Reading a minibinder's interface with a PpiC domain protein

The starting design is a 75-residue minibinder with three helices. Its second and third helices lie against a helical surface of the target, a PpiC domain-containing protein from Myxococcota. Nothing here is measured in a lab: the structures are predictions, and each effect is judged from the computed interface.

The target, possibly one domain of the full protein: MGARKRAAALLWLCMTFAAVTTPSLAQPVAKPAPKAVMVDRVVVRWHSPETGGEDRPQFIFARELAFEARLEALADPDQEAASFLDRHVRAAMDRHIAETMLASLTTDPSPRPEEIAARAEAAREALIQRVRGKERLLAAMRAEGFASDELDTFLRRQARASLYLDRMVTPMLEPSEYELRAALRSGSTPFKDQRFSDVLPLLKRWYVSQRLAQALDTYFQNARARVVVSLLRAR

The starting design: MKELEKKIEKLVEEFVDKIEHIPPASLYNIMWEFYLFFSKVKELLKENGNTDKKLLYLAYYNAYYGIEEFLKKSK

Here is the predicted structure of the unmutated complex.
């Protein structure tokens, strides 16, 4: 348990031990039919304004979704089974759509090809660490027949999404003194009766955490309101 | 109530554990996990009929500590 986990536990008071047991159900939702050697199937059809609207539908294929669900399962600290669950498929679908939308957004100036390539290599290393080893990643690719060039495309999409988020997030991380003083004066913070100089580090952390959470929620709520998703039955 | 606070603390712990395995160059994955955490806390509070924003804000604050450490490593 890392220092951050213990710090969080101390802030919430010591808890008495509670045993919470739920049955583990292995329910592969998007497993392809045995004859996948010929044609990969579309299992999700979706569109949004950010990707070109109804005239430019986007698709998620069964093999791709299964691979991404397996990545979610490998990264899940509460998952003991080797297979992925319905919650991993849903998380993979939601992440895939969000990444594709972010990767479709443009910045000014646009990211250079070398910036995308560098961020894609960083994303490869991050993925290896997220799934706890290169051999586990390779095993997941083999299990779903996911080729190395398909992984490269996946990583470049994530790189584009990451570069867009960096530009949106970075200005929020260093609020001005004016913004922080205004927040304190508004009485909306837990520090309302305290002097600015006495609470500045905690006030900044509180302000950034709230601002970032609100911005991300607003972005994903607006995206969900505009995304039209059709689940296609797998055979 | 105390059971609700324990459930929120468990969500914070799960979030922090997930991001401990995310390398510094993976801002998108951190922001995605934070969004999922945020959504889970809001749903839990709604299911319990809780309208007290203080529990929500405290959950964000504690979860952001992990994000702050990630951002320091990214620089």
């Amino acid at each position: 348990m890392g220092a951050r986990k213990r710090a969080a536990a101390l802030l919430w008071l010591c808890m008495t031990f509670a045993a919470v047991t739920t049955p583990s159900l292995a329910q592969p939702v998007a497993k392809p039919a045995p004859k996948a050697v010929m044609v990969d199937r579309v299992v999700v059809r979706w569109h949004s304004p950010e990707t070109g609207g109804e005239d430019r539908p986007q698709f998620i294929f069964a093999r791709e979704l299964a691979f991404e669900a397996r990545l979610e399962a490998l990264a899940d600290p509460d998952q003991e089974a080797a297979s992925f669950l319905d919650r991993h498929v849903r998380a993979a679908m939601d992440r895939h759509i969000a990444e594709t939308m972010l990767a479709s957004l443009t910045t000014d100036p646009s990211p250079r090809p070398e910036e995308i390539a560098a961020r894609a290599e960083a994303a490869r290393e991050a993925l290896i660490q997220r799934v706890r080893g290169k051999e586990r990643l390779l095993a997941a690719m083999r299990a779903e027949g996911f080729a190395s060039d398909e992984l490269d495309t996946f990583l470049r999409r994530q790189a584009r999404a990451s570069l867009y988020l960096d530009r949106m997030v970075t200005p929020m991380l260093e609020p001005s003194e004016y913004e922080l003083r205004a927040a304190l004066r508004s009485g909306s913070t837990p520090f309302k009766d305290q002097r600015f100089s006495d609470v500045l580090p905690l006030l900044k952390r509180w302000y950034v955490s709230q601002r970032l959470a609100q911005a991300l929620d607003t972005y994903f709520q607006n995206a969900r309101a505009r995304v039209v998703v059709s689940l296609l039955r797998a055979r | 109530m105390k059971e609700l606070e324990k459930k929120i603390e468990k969500l914070v712990e799960e979030f922090v554990d997930k991001i401990e395995h995310i390398p510094p160059a993976s801002l998108y994955n951190i922001m995605w996990e934070f969004y999922l955490f945020f959504s889970k806390v809001k749903e839990l509070l709604k299911e319990n009929g809780n309208t007290d924003k203080k529990l929500l804000y405290l959950a964000y604050y504690n979860a952001y500590y992990g994000i702050e450490e990630f951002l320091k490593k990214s620089k």

On helix 2, binder Y28, M31, W32, Y35 and F38 cover a largely nonpolar surface that includes target A98, L165, L212, A213 and F220. Helix 3 sets a row of tyrosines along the target stretch from R205 to A213. Salt bridges include binder K42 with target D217 and binder E68 with target R205.

Every swap is made in the binder, and each design is compared with the parent, meaning the best design so far.

Q: Binder L27, on helix 2, rests against target D166. What does L27G do?

A: The design is predicted to bind worse, and it has no reliable pose to inspect. Glycine removes the side chain and makes a helix more flexible, either of which could cost the interface.

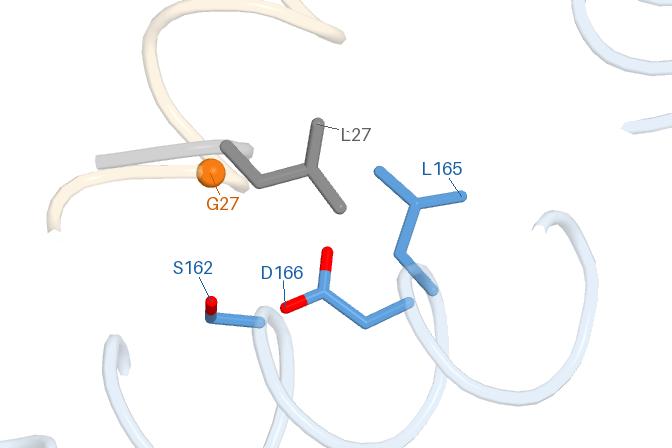
L27G near target S162, L165 and D166, with the old side chain in gray, the new residue in orange and the target's residues in blue. Each close-up shows one of several predicted models, with close polar atoms joined by dashes; the text goes by what most predictions agree on, which may be fewer bonds.

Q: Binder W32 lies across target D94, R95 and A98. How does W32H fare?

A: The modelled interface deteriorates, leaving the binder's placement uncertain. Histidine's smaller, more polar ring probably cannot cover the surface that tryptophan does.

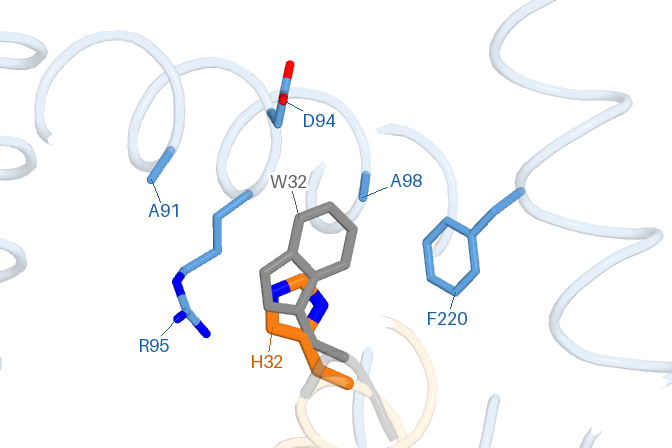
W32H beside target D94, R95, A98 and F220.

Q: What about W32D at the same spot, together with E9D at a helix 1 position that has no lasting target contact?

A: This design is predicted to bind far worse, with no dependable pose. Losing the large ring and putting a negative charge near target D94 is the likelier cause, though the two swaps are not tested separately.

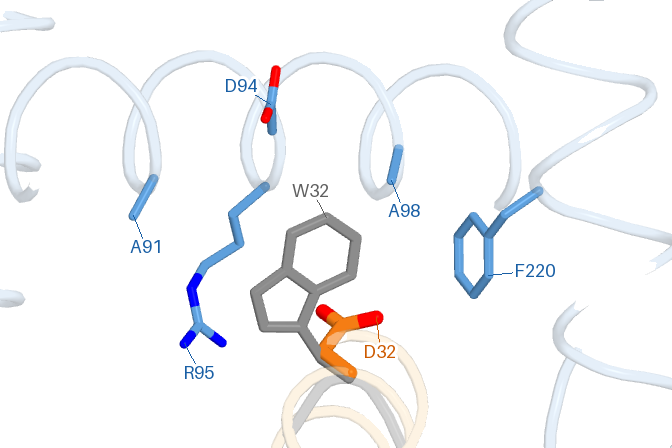
W32D laid onto the parent's pose, near target D94, R95, A98 and F220.

Q: Binder E13, also on helix 1, has no regular partner on the target. What happens with E13W?

A: Predicted binding is about the same. The pose moves, but the tryptophan finds no consistent contact either, so its extra surface seems to go unused. The starting design remains the parent.

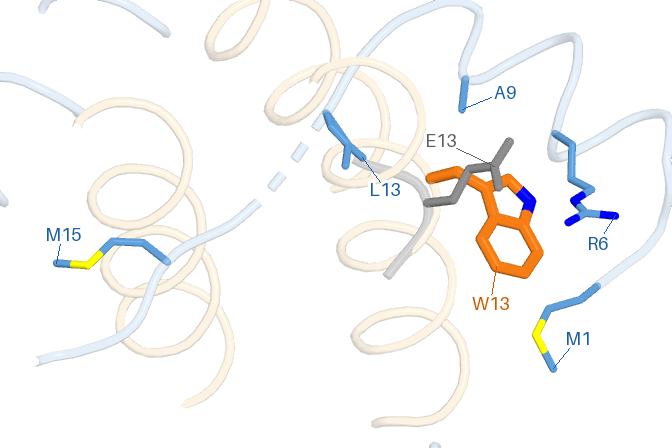
E13W with target M1, R6, A9, L13 and M15.

Q: Binder Y57 on helix 3 touches target Q210, while binder D17 on helix 1 is off the interface. What comes of pairing D17E with Y57R?

A: The modelled interface improves greatly, and this design becomes the parent. R57 lies against target W206 and Q210 and makes a backbone hydrogen bond with Q210, while E17 stays out of contact. Arginine's long, flexible chain and polar tip plausibly suit this aromatic and amide pair, but a contribution from D17E cannot be excluded.

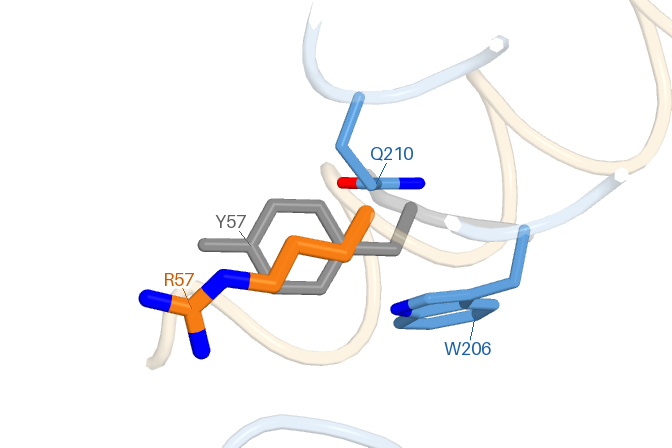
Y57R beside target W206 and Q210.

Q: In this parent, binder L27 only grazes target D166 and V169. How does L27Y compare?

A: It is predicted to bind far worse, and no trustworthy pose emerges. A light contact need not mean spare room, and the rigid tyrosine ring may be too bulky here.

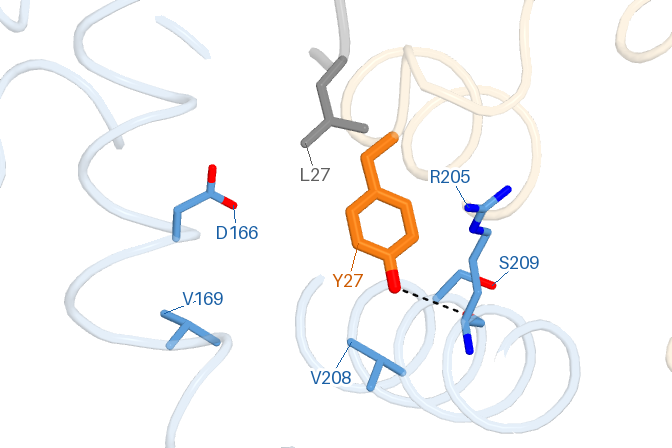
L27Y with target D166, V169, R205, V208 and S209.

Q: Binder Y64 nestles among target R205, V208, S209 and L212, whereas binder S39 has no stable contact. What do S39K and Y64H do together?

A: The modelled interface deteriorates sharply, and the binder cannot be placed with confidence. Histidine may fill the tyrosine's partly nonpolar site poorly, although the new lysine could share the blame.

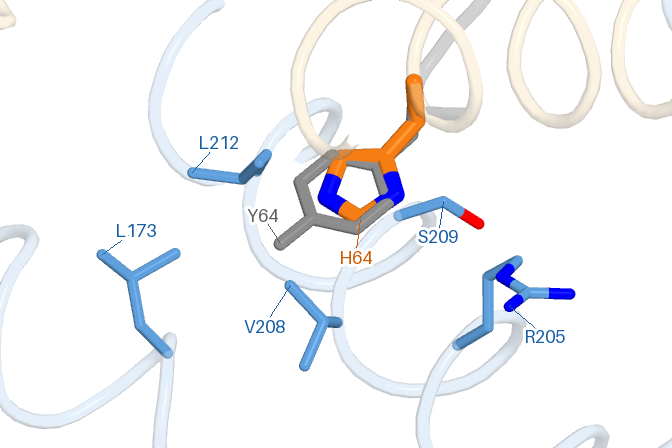
Y64H among target L173, R205, V208, S209 and L212.

Q: Binder V41 sits on helix 2 without engaging the target. What is the effect of V41W?

A: The design is predicted to bind far worse and lacks a reliable pose. Target contacts do not explain this. Such a large ring might disturb how the binder's own helices fit together.

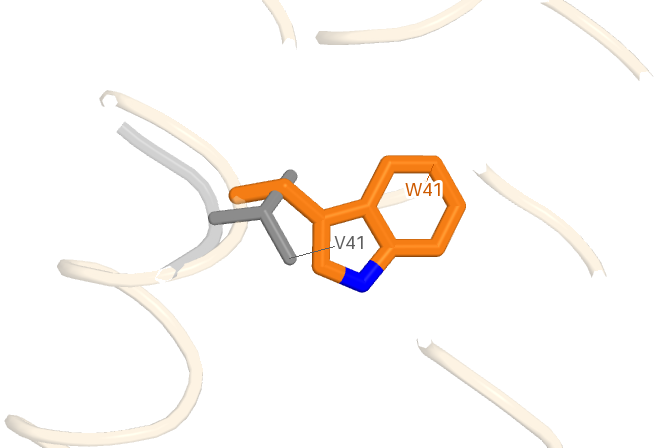
V41W, with no target residue close enough to draw.

Q: Binder Y61 leans on both R205 and W206 of the target. What follows from Y61I?

A: The modelled interface deteriorates severely. Isoleucine keeps target W206 but loses R205, and binder R57 gives up its packing and hydrogen bond with target Q210. The tyrosine seems to span two target side chains while holding the neighbouring turn of helix 3 in position.

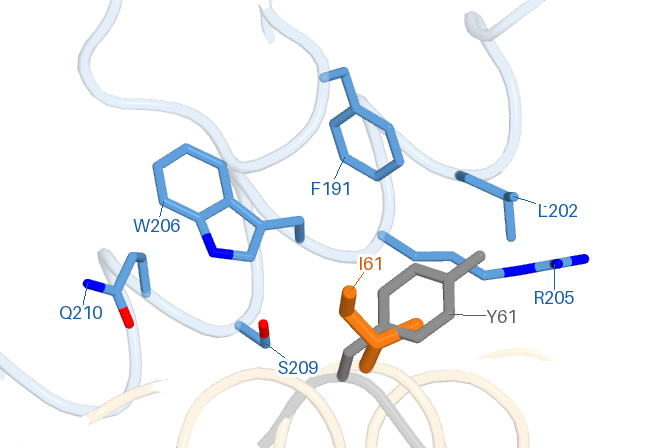
Y61I near target L202, R205, W206 and Q210.

Q: And if that tyrosine becomes leucine, Y61L, alongside S39V at the noncontacting serine?

A: This design is predicted to bind far worse. L61 reaches only target W206, V39 has no steady partner, and the binder shifts so that its F38 leaves target A213. S39V may contribute, but both aliphatic replacements at 61 lose target R205, which suggests that the ring's reach matters.

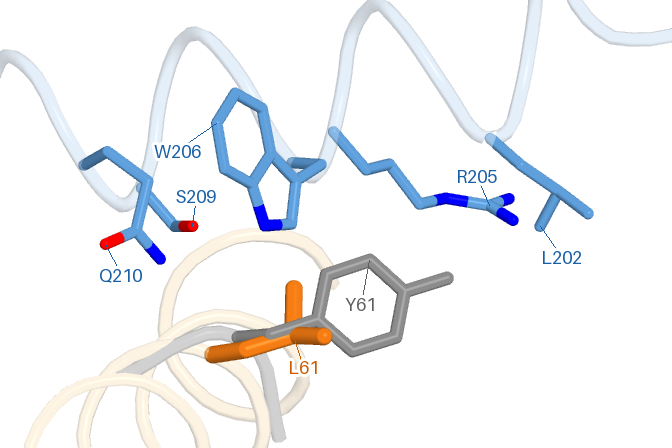
Y61L near target L202, R205, W206 and Q210.

Q: What does S39Q do alone, putting a longer polar side chain where serine makes no lasting contact?

A: Predicted binding is essentially unchanged, and the parent stays. Q39 hydrogen bonds to target D217, but in the shifted pose binder F34 loses target A213 and binder F38 loses target D217. The new bond and the lost packing may cancel.

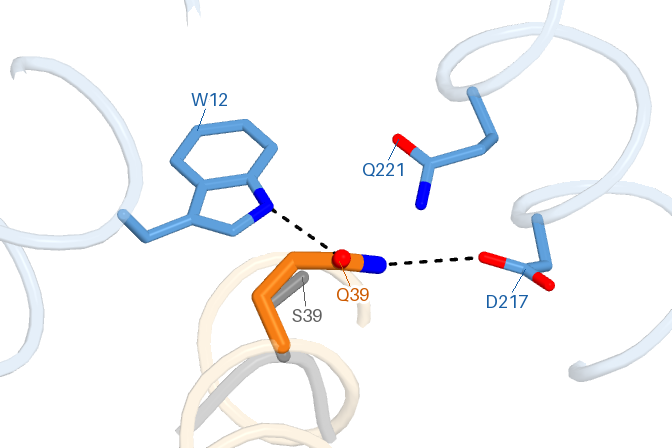
S39Q with target W12, D217 and Q221.

Q: Back at binder L27, which brushes target D166 and V169, how does L27H fare?

A: It is predicted to bind worse. Histidine packs against target D166 and hydrogen bonds to it, and binder Y28 gains target L102. However, binder F34 and F38 lose target A213 and D217 respectively, and binder K72 approaches the like-charged target K204. Those costs appear to outweigh the local gain.

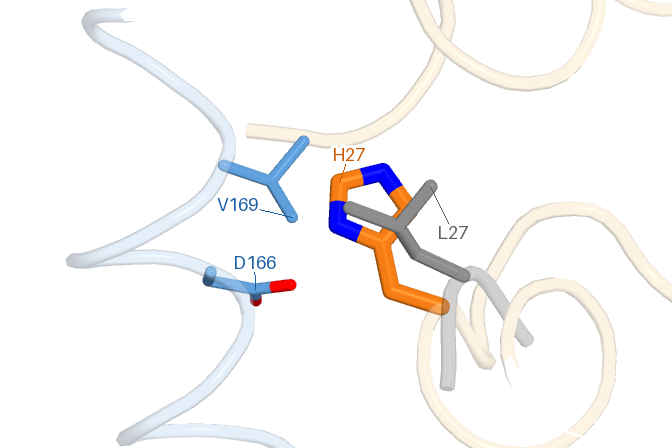
L27H beside target D166 and V169.

Q: Binder Y60 on helix 3 contacts target Q210 and A213. What happens with Y60Q?

A: The modelled interface improves, and the swap is carried forward. Glutamine touches only target A213, the pose adjusts, and binder Y28 picks up target L102. A slimmer side chain may let the rest of the binder settle more comfortably.

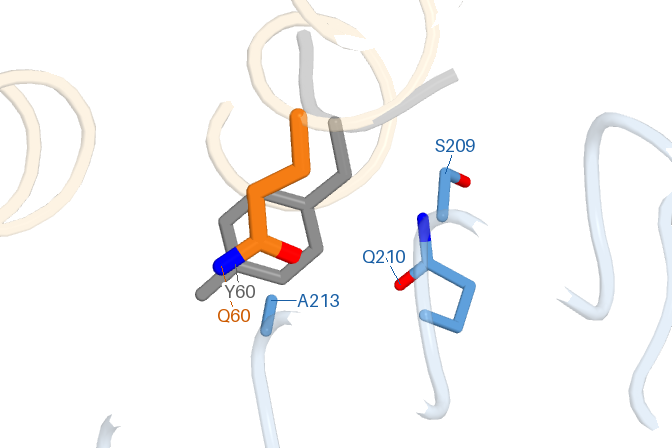
Y60Q near target S209, Q210 and A213.

Q: Binder K42 forms a salt bridge with target D217, and binder E68 both packs and pairs with target R205. What do K42Y and E68D do?

A: The design is predicted to bind far worse, with no convincing pose. Tyrosine removes one charge and aspartate shortens the reach of the other, so both bridges may suffer. Their separate costs are unknown.

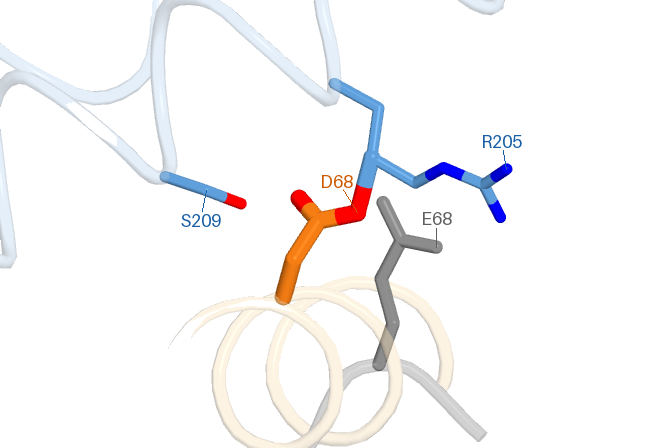
E68D near target R205 and S209.

Q: Binder F70 on helix 3 has no persistent target contact. How does F70H compare?

A: It is predicted to bind better and becomes the parent. H70 also stays off the target, while the pose shifts and binder Y28 lets go of target L102. The contacts offer no clear reason for the gain.

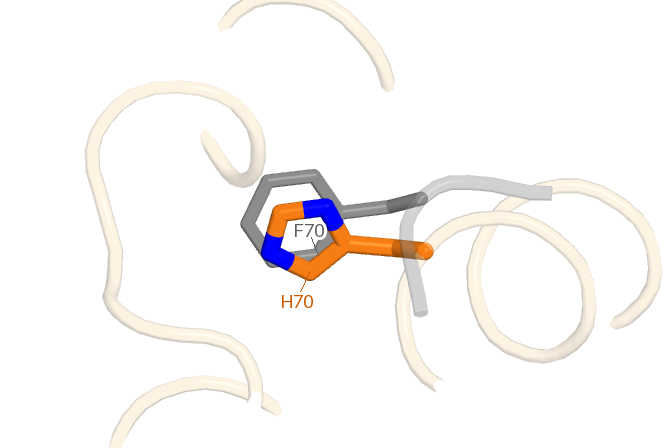
F70H, with no target residue near enough to show.

Q: Binder Y35 lies against target L216, D217 and F220 and hydrogen bonds to target Q221. What does removing its hydroxyl with Y35F do?

A: The modelled interface holds about level, and the parent keeps its tyrosine. F35 retains target L216 and F220 but loses D217 and Q221, while binder Y28 regains target L102. The ring probably matters more than the hydrogen bond.

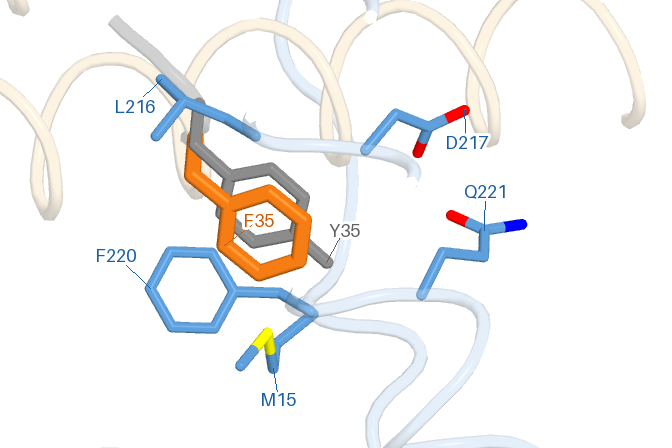
Y35F among target L216, D217, F220 and Q221.

Q: What about Y35I at that same site, combined with L27R, where the leucine now rests on target V169?

A: This design is predicted to bind worse. R27 forms a salt bridge with target D166, and I35 keeps only target L216. The binder shifts, rearranging its loop contacts around target Q129, and its Y28 and N29 lose hydrogen bonds to target E99 and R95. Either swap could be responsible, and the new charge pair apparently does not make up for what is lost.

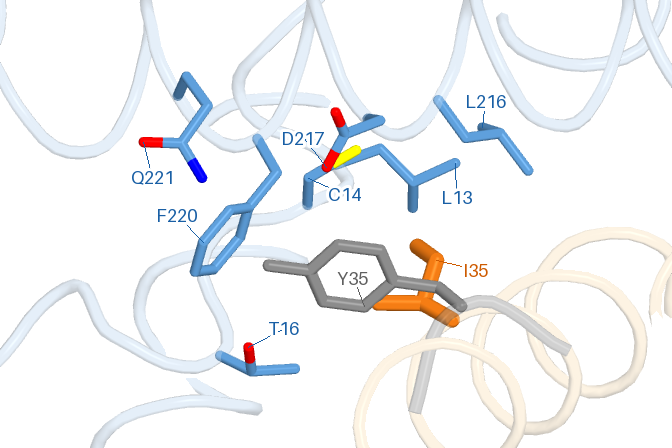
Y35I with target L216, D217, F220 and Q221.

Q: Binder R57 lies along target W206 and Q210, with a backbone hydrogen bond to the latter. What does R57K change?

A: Predicted binding stays much the same, so arginine remains. Lysine makes the same contacts, while binder I22 and Y28 gain target R130 and L102 respectively. Either long, positive side chain seems to fit.

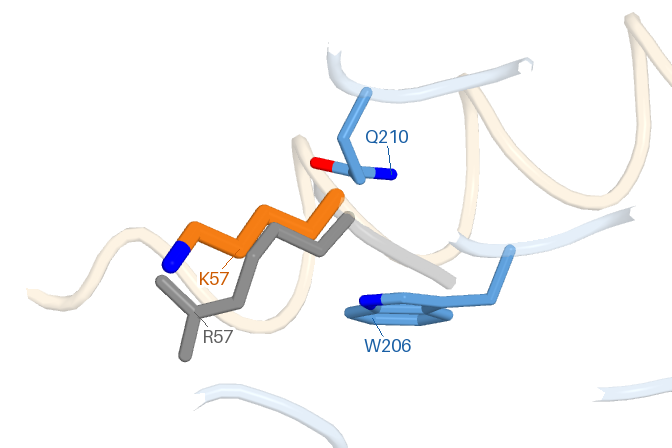
R57K beside target W206 and Q210.

The best design in the series carries D17E, Y57R, Y60Q and F70H. It is predicted to bind far better than the start, and its interface is modelled with confidence.

Its sequence: MKELEKKIEKLVEEFVEKIEHIPPASLYNIMWEFYLFFSKVKELLKENGNTDKKLLRLAQYNAYYGIEEHLKKSK

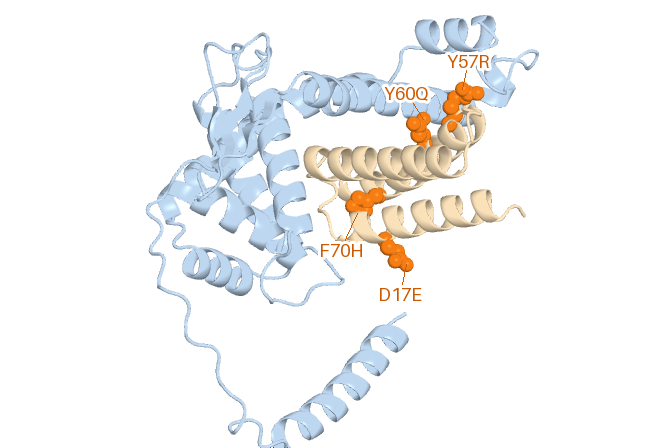
The whole final complex, with the target in pale blue, the binder in pale orange and the side chains that differ from the start as orange spheres.

On helix 2, the predictions favor a broad nonpolar face. That means tryptophan at binder position 32, over target R95 and A98, and probably an aromatic ring at 35, against target L216 and F220. Binder Y28, M31, F34 and F38 complete this face, though they are never swapped. At 27, medium-sized, nonpolar leucine ranks above every alternative tried.

On helix 3, the predictions favor tyrosine at 61 to span target R205 and W206, arginine or lysine at 57 beside target W206 and Q210, and glutamine over tyrosine at 60. Paired swaps suggest, less firmly, keeping binder Y64 and the salt bridges made by binder K42 and E68. Histidine is preferred to phenylalanine at 70 for reasons the contacts leave open.

The models argue against shrinking the rings at binder positions 32 and 61, putting a bulky aromatic at 27 or 41, and counting on a new hydrogen bond or salt bridge that comes at the expense of packing elsewhere.